# Mutating a helical minibinder against SRP19

The chosen site on the signal recognition particle 19 kDa protein (SRP19) from Methanomicrobiales posed a mixed chemical problem. It spread across strands, helices and loops, presenting charged side chains, aromatic rings and backbone polar groups to a single 90-residue minibinder.

Target sequence: MGTERILYPCYFNGTLTRAEGRRIPKSLALKSPKIQDIERTARRIGISDVVIEPNSHPAHWSHREGRLRISWDGSKESLIRKITKNLPEKQ

Starting binder: MDYENVTPEQVVELFRKMHRAMVNGESPFRTFAYYEQIEDALEDNPAAFLEAVRIIRRELRQGLRSGTPRQREALREVRAAIRLLLRRMQ

Here is the predicted structure of the unmutated complex.
């Protein structure tokens, strides 16, 4: 139904700067989240079309933990906000 | 950035930033961030992305002839990134 969106764990990672790929406020971010943390959050809030797949990039891509492919009708920004609102508490 | 209304020129600038980050030895996270923004543009505005690819390929041809070895190596990685992104569109 919706547009296919690719999400990376770095979007939600509080150890990174925005220039390094973080896309949410640091106060809301997790410390080095794993792709499974983001996947679980997405599924918990009702998103059914969530697929983990390997990253591909010519540089050191093999060191990345993967990415999510999600079908989403709204903007990518709204998807990121909805996931962020439902991330587990920082610990 | 408003990726639905992104212009081809804005996407070209993201490709150029990615190349500069590689040449300057910046963190791989910064390189990935530019790649990921280009991917956002592909998701929201495939036409602008394709036009940007046309422009960047011309720049790649020129740079691969005349660049320093470090610049050329980075351009080959940009070329590989384009191939990966185009595979999403098949």
């Amino acid at each position: 139904m919706g547009t296919e969106r690719i999400l990376y764990p770095c979007y939600f990672n509080g150890t990174l700067t925005r220039a390094e790929g973080r896309r949410i406020p640091k106060s809301l971010a997790l410390k080095s989240p794993k792709i499974q943390d983001i996947e679980r959050t997405a599924r918990r809030i009702g998103i059914s079309d969530v697929v983990i797949e390997p990253n591909s990039h010519p540089a050191h891509w093999s060191h990345r933990e993967g990415r999510l492919r999600i079908s989403w009708d709204g903007s990518k920004e709204s998807l990121i906000r909805k996931i962020t609102k439902n991330l587990p508490e920082k610990q | 950035m408003d990726y639905e209304n992104v212009t081809p020129e804005q996407v070209v600038e993201l490709f150029r930033k990615m190349h500069r980050a590689m040449v300057n030895g910046e963190s791989p996270f910064r390189t990935f961030a530019y790649y990921e923004q280009i991917e956002d543009a592909l998701e929201d505005n495939p036409a602008a992305f394709l036009e940007a690819v046309r422009i960047i390929r011309r720049e790649l041809r020129q740079g691969l002839r005349s660049g320093t070895p470090r610049q050329r190596e980075a351009l080959r990685e940009v070329r590989a990134a384009i191939r990966l992104l185009l595979r999403r569109m098949q």

All structures and outcomes were computed by a structure prediction model, not measured, and real binding may differ.

Helix 2 of the binder supplied most of the starting interface, with support from helix 4. Each design was built on, and compared with, the best one so far, termed the incumbent. All mutations were in the binder.

## Y35F+E39K

The Y35F+E39K change decreased the binder's predicted affinity for the target. In helix 2, Y35 had rested against target H57, while E39 had packed on target I6, hydrogen-bonded to Y8 and formed a salt bridge with R67. The variant could not be placed reliably. A lysine facing R67 was a plausible cause, although the loss of the tyrosine hydroxyl may have contributed. The starting design was kept.

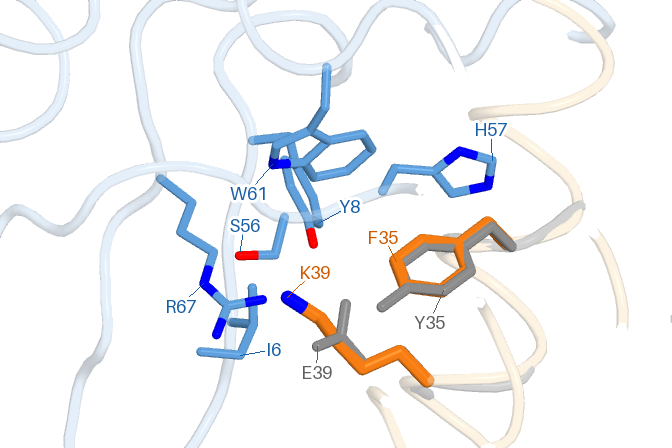
Y35F+E39K laid onto the earlier design's pose near target I6, Y8, H57 and R67, with old side chains gray, new ones orange and target residues blue. In every panel, a dashed line is a polar contact in that particular model; some don't hold up in repeat predictions, and the text doesn't count them.

## R30W

Given R30W, the variant was expected to roughly equal the incumbent in binding. Arginine and tryptophan at this helix 2 position both lay against target A19, which suggested that this small contact needed no positive charge. Elsewhere, binder M22 and T31 reached target W61 and binder E77 hydrogen-bonded to H60, while binder A81 left P58. The mutation was not retained.

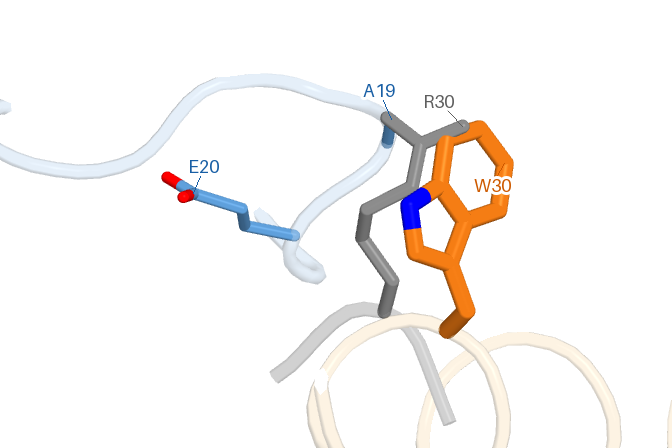
R30W beside target A19 and E20.

## Y35A+R88L

When Y35A+R88L was modeled, the complex was destabilized, and no dependable binding arrangement emerged. Alanine removed the ring that had met target H57. In helix 4, R88 had packed on target I6 and engaged E4 through a salt bridge and a backbone hydrogen bond, polar interactions that leucine cannot make. Either loss could have been responsible, and both mutations were dropped.

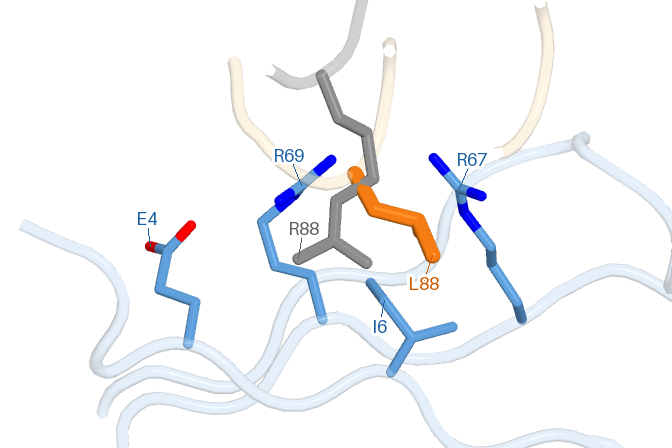
R88L near target E4, I6, R67 and R69.

## F29Y+A33N

Compared with the incumbent, F29Y+A33N was predicted to enhance affinity greatly. Both positions lay in helix 2. Y29 kept the phenylalanine's packing on target L16 and E20 and added H63. A33 had only grazed target A19, E20 and G21, whereas N33 packed against them and hydrogen-bonded to the backbone of R18 and A19.

The short amide of asparagine is well suited to exposed main-chain groups, but the gain could not be divided between the mutations. Although binder A81 and L84 lost contact with target P58 and S56, this design became the incumbent.

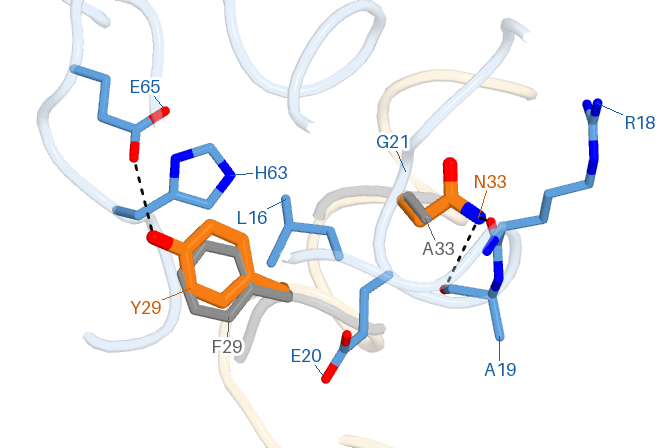
F29Y+A33N with target L16, R18, A19, E20, G21 and H63.

## Y3F+R65Y

Y3F+R65Y gave a binder likely to be on par with the incumbent. Position 3, in a loop, and position 65, in helix 3, made no consistent contact with the target before or after mutation, which probably explained their tolerance. Neither mutation was carried forward.

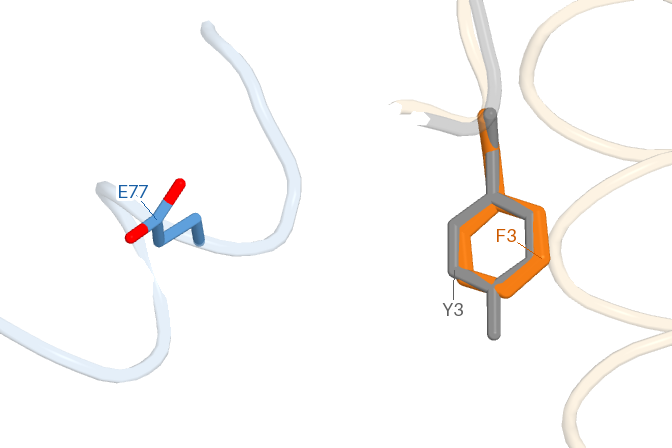
Y3F shown with target E77.

## Y29W

With Y29W, predicted binding went down relative to the incumbent. The larger ring in helix 2 still lay on target L16 and E20 but exchanged H63 for C10 and R64, and binder L84 regained target S56. Tyrosine's shape, or its contact with H63, may have suited this surface better than additional bulk. Y29 was kept.

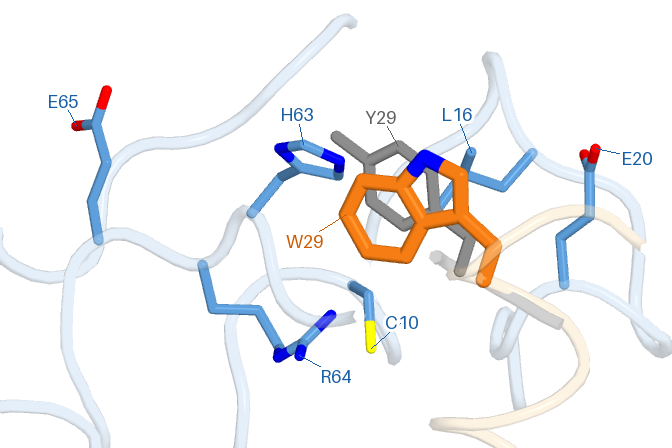
Y29W among target C10, L16, E20, H63 and R64.

## M18A

The M18A change sharply decreased predicted affinity. M18 reached from helix 1 to target W61, and alanine was too short to maintain that contact. Binder Y29 also lost target H63, R30 lost A19, and N33 lost its hydrogen bond to the R18 backbone. New contacts from binder F32 to target C10 and from E36 to Y11 did not compensate. Methionine may therefore have both covered W61 and helped position helix 2, and it was retained.

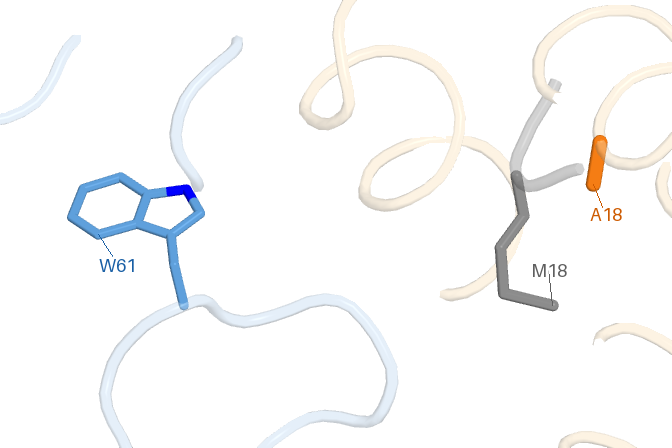
M18A opposite target W61.

## D40E

Given D40E, the variant was expected to fall far short of the incumbent in binding. The longer acid preserved the salt bridges from helix 2 to target R23 and K76 and added packing on K76. However, binder E39 lost target I6, and E43 lost both its salt bridge with R5 and its hydrogen bond to the I6 backbone. Binder R88 came near the like-charged target R67, though binder E77 gained a hydrogen bond to W61. The extra methylene plausibly displaced the helix from the target strand. Aspartate was kept.

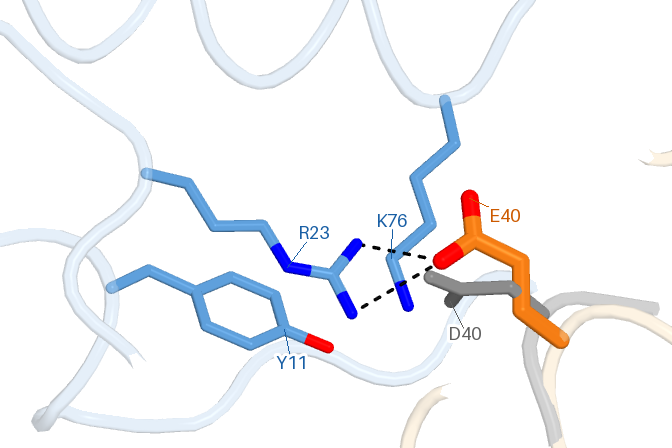
D40E near target Y11, R23 and K76.

## F32H

When F32H was modeled, the complex was stabilized. In the incumbent, F32 of helix 2 had packed on target Y8, W61, S62 and H63. Histidine preserved these contacts, added H57, and hydrogen-bonded to both H57 and H63. Its imidazole apparently suited a pocket that was at once aromatic and polar.

Binder Y29 also reached target E65 and binder E36 hydrogen-bonded to H63, while the salt bridge from binder E43 to target K76 was lost. This design, carrying F29Y+F32H+A33N, became the incumbent.

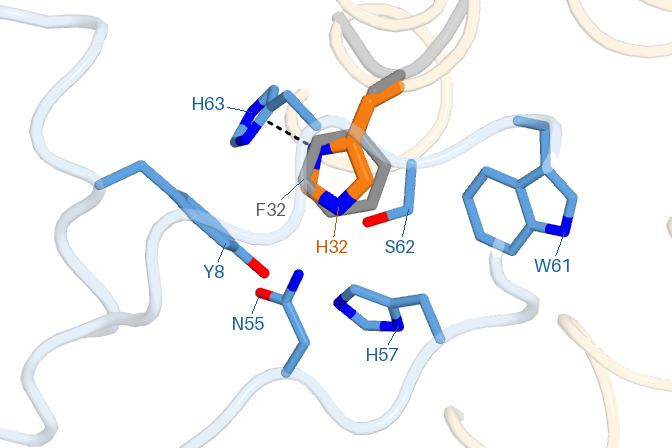
F32H among target Y8, H57, W61, S62 and H63.

## E39F

Compared with the incumbent, E39F was predicted to reduce affinity severely, and the model found no convincing complex. Phenylalanine might in principle have packed on target I6, but it could replace neither the hydrogen bond to Y8 nor the salt bridge with R67. This single mutation pointed to a need for the carboxylate at this helix 2 position, and it was discarded.

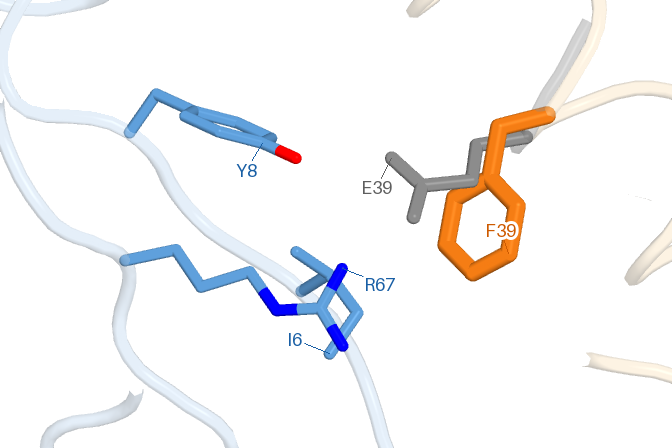
E39F near target I6, Y8 and R67.

## E39M+A81N

E39M+A81N gave what was likely a much poorer binder, whose position on the target remained uncertain. Methionine resembled glutamate in reach but offered no charge to target R67. In helix 4, asparagine put a larger, polar group where A81 had contacted target W61. The result agreed with E39F, although A81N may have added to the penalty. Neither mutation was kept.

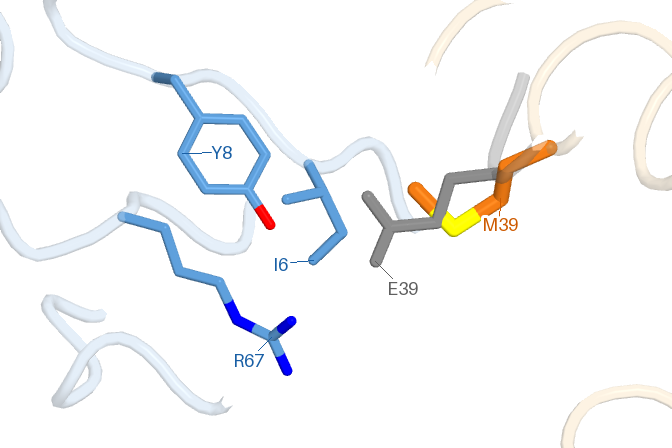
E39M near target I6, Y8 and R67.

## D40N+E77L

With D40N+E77L, predicted binding dropped steeply, and no reliable complex was obtained. Asparagine matched the size of D40 but lacked the charge that paired with target R23 and K76. In helix 4, E77 had lain against target P58, H60 and W61 and hydrogen-bonded to W61, a bond unavailable to a leucine side chain. The two effects could not be separated, and the incumbent stood.

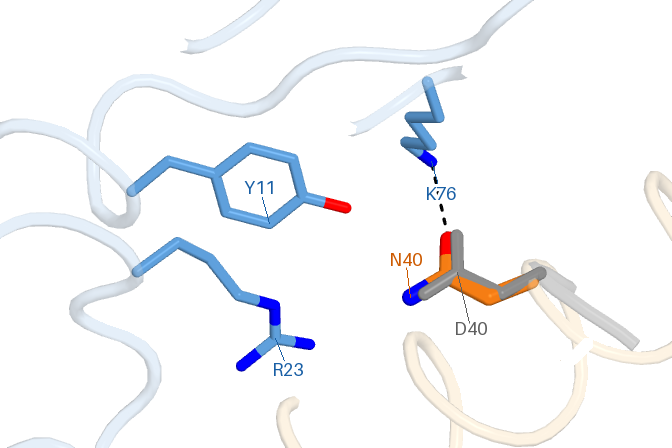
D40N near target Y11, R23 and K76.

## E39R+E43T

The E39R+E43T change greatly decreased predicted affinity. In helix 2, R39 lost the glutamate's interactions and brought a positive charge close to target R67. E43 had formed a salt bridge with target R5 and a hydrogen bond to the I6 backbone, whereas the shorter T43 only brushed T3 and R5. Binder E36 gained a hydrogen bond to target Y8 but lost that to H63, and binder H32 lost its bond to H57. Repulsion and lost strand contacts probably both contributed, and the pair was rejected.

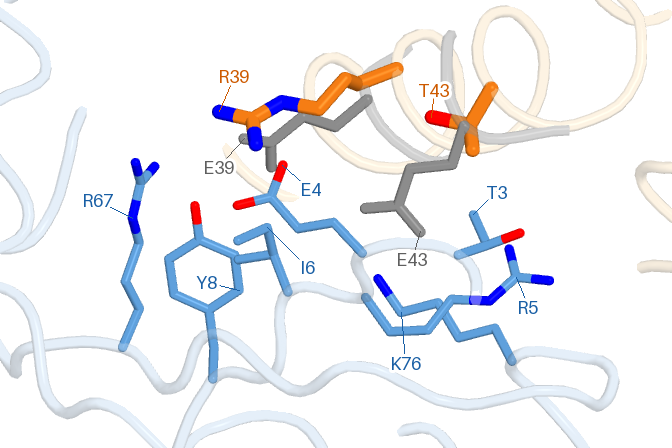
E39R+E43T with target T3, R5, I6, Y8 and R67.

## E36V+D44W

Given E36V+D44W, the variant was expected to bind far less well than the incumbent. V36 packed on target Y8 and Y11 but gave up the glutamate's hydrogen bond to H63. W44, further along helix 2, lay against target R5 in place of a salt bridge. Binder Y29 also lost target E65, and binder P28 shifted from S62 to W61. Nonpolar packing seemed a poor substitute for the polar pairings, though neither mutation was isolated. Both acids were kept.

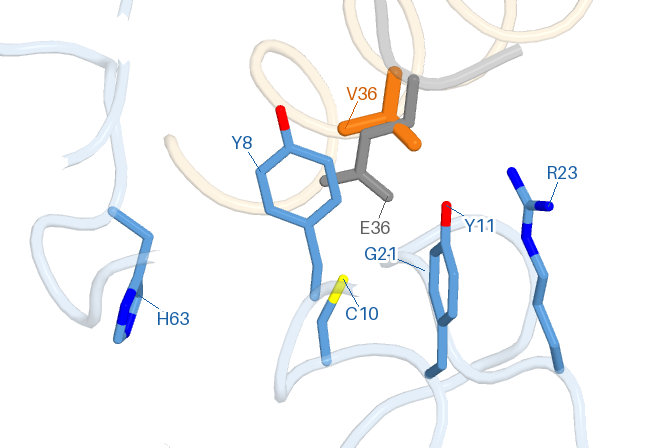
E36V near target Y8, Y11 and H63.

## E77Y

When E77Y was modeled, the complex was destabilized. The tyrosine in helix 4 still packed on target P58 and W61, but the H60 contact and the hydrogen bond to W61 disappeared. Binder E36 gained a hydrogen bond to target H57, while P28 lost S62 and Y29 lost E65. Glutamate appeared the better partner for the indole NH of W61 and was retained.

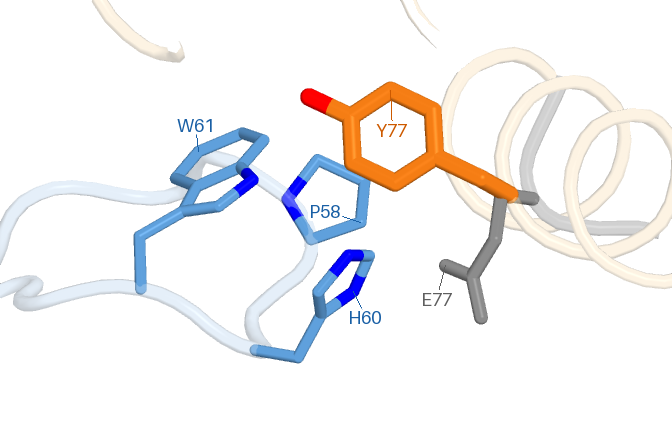
E77Y beside target P58, H60 and W61.

## Y35K+R88A

Compared with the incumbent, Y35K+R88A was predicted to reduce affinity drastically, leaving no well-defined complex. Lysine replaced the helix 2 ring that had lain on target H57 and W61. Alanine removed the side chain that had reached from helix 4 to target I6 and the E4 backbone. As with Y35A+R88L, the loss could not be assigned to one position, and the incumbent was unchanged.

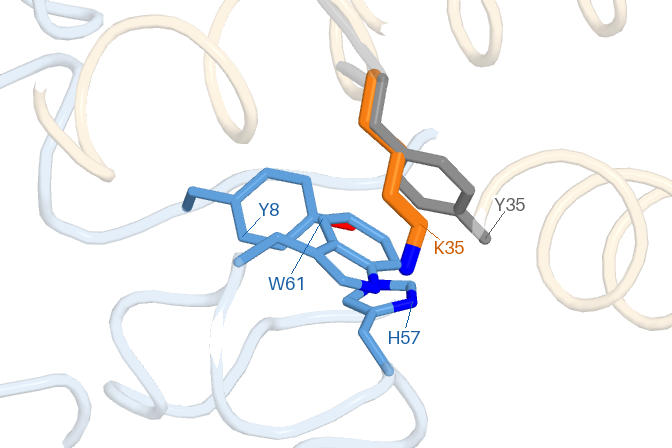
Y35K laid onto the earlier design's pose near target Y8, H57 and W61.

## Final design and requirements of the site

The best design carried F29Y+F32H+A33N. Its interface was modeled with confidence, and it was predicted to bind far better than the starting design.

Final binder: MDYENVTPEQVVELFRKMHRAMVNGESPYRTHNYYEQIEDALEDNPAAFLEAVRIIRRELRQGLRSGTPRQREALREVRAAIRLLLRRMQ

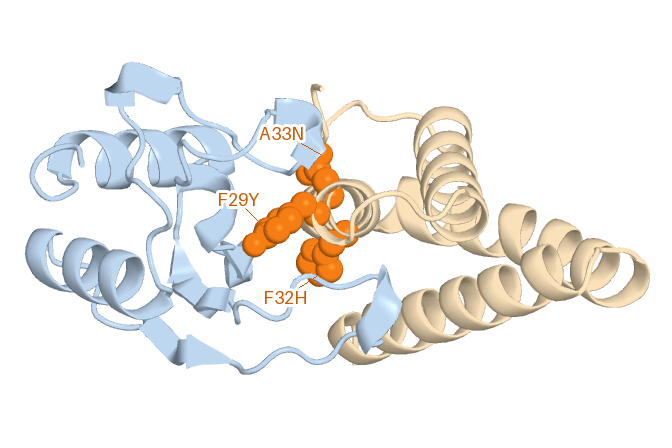
The final complex, with the target pale blue, the binder pale orange and side chains that differ from the start shown as orange spheres.

The predictions favored an acidic stretch of helix 2 facing the target's basic residues. The clearest cases were binder E39, paired with target Y8 and R67, and a short aspartate at binder position 40, between target R23 and K76. Binder E43 and D44 near target R5, and E36 near H63, were supported only by paired mutations.

Around target H57, W61 and H63, the predictions favored packing combined with hydrogen bonding, supplied by binder H32 and E77, along with the long nonpolar side chain of M18. Binder Y29 and N33 were favored together against the target surface from L16 to G21. Binder Y35 and R88 appeared worth keeping, although neither was mutated alone.

The changes to avoid, by these predictions, were positive or nonpolar residues at binder position 39, a longer acid at 40, larger aromatics at 29 and 77, and truncation at 18. Substitutions at 3, 30 and 65 were tolerated but offered no predicted gain.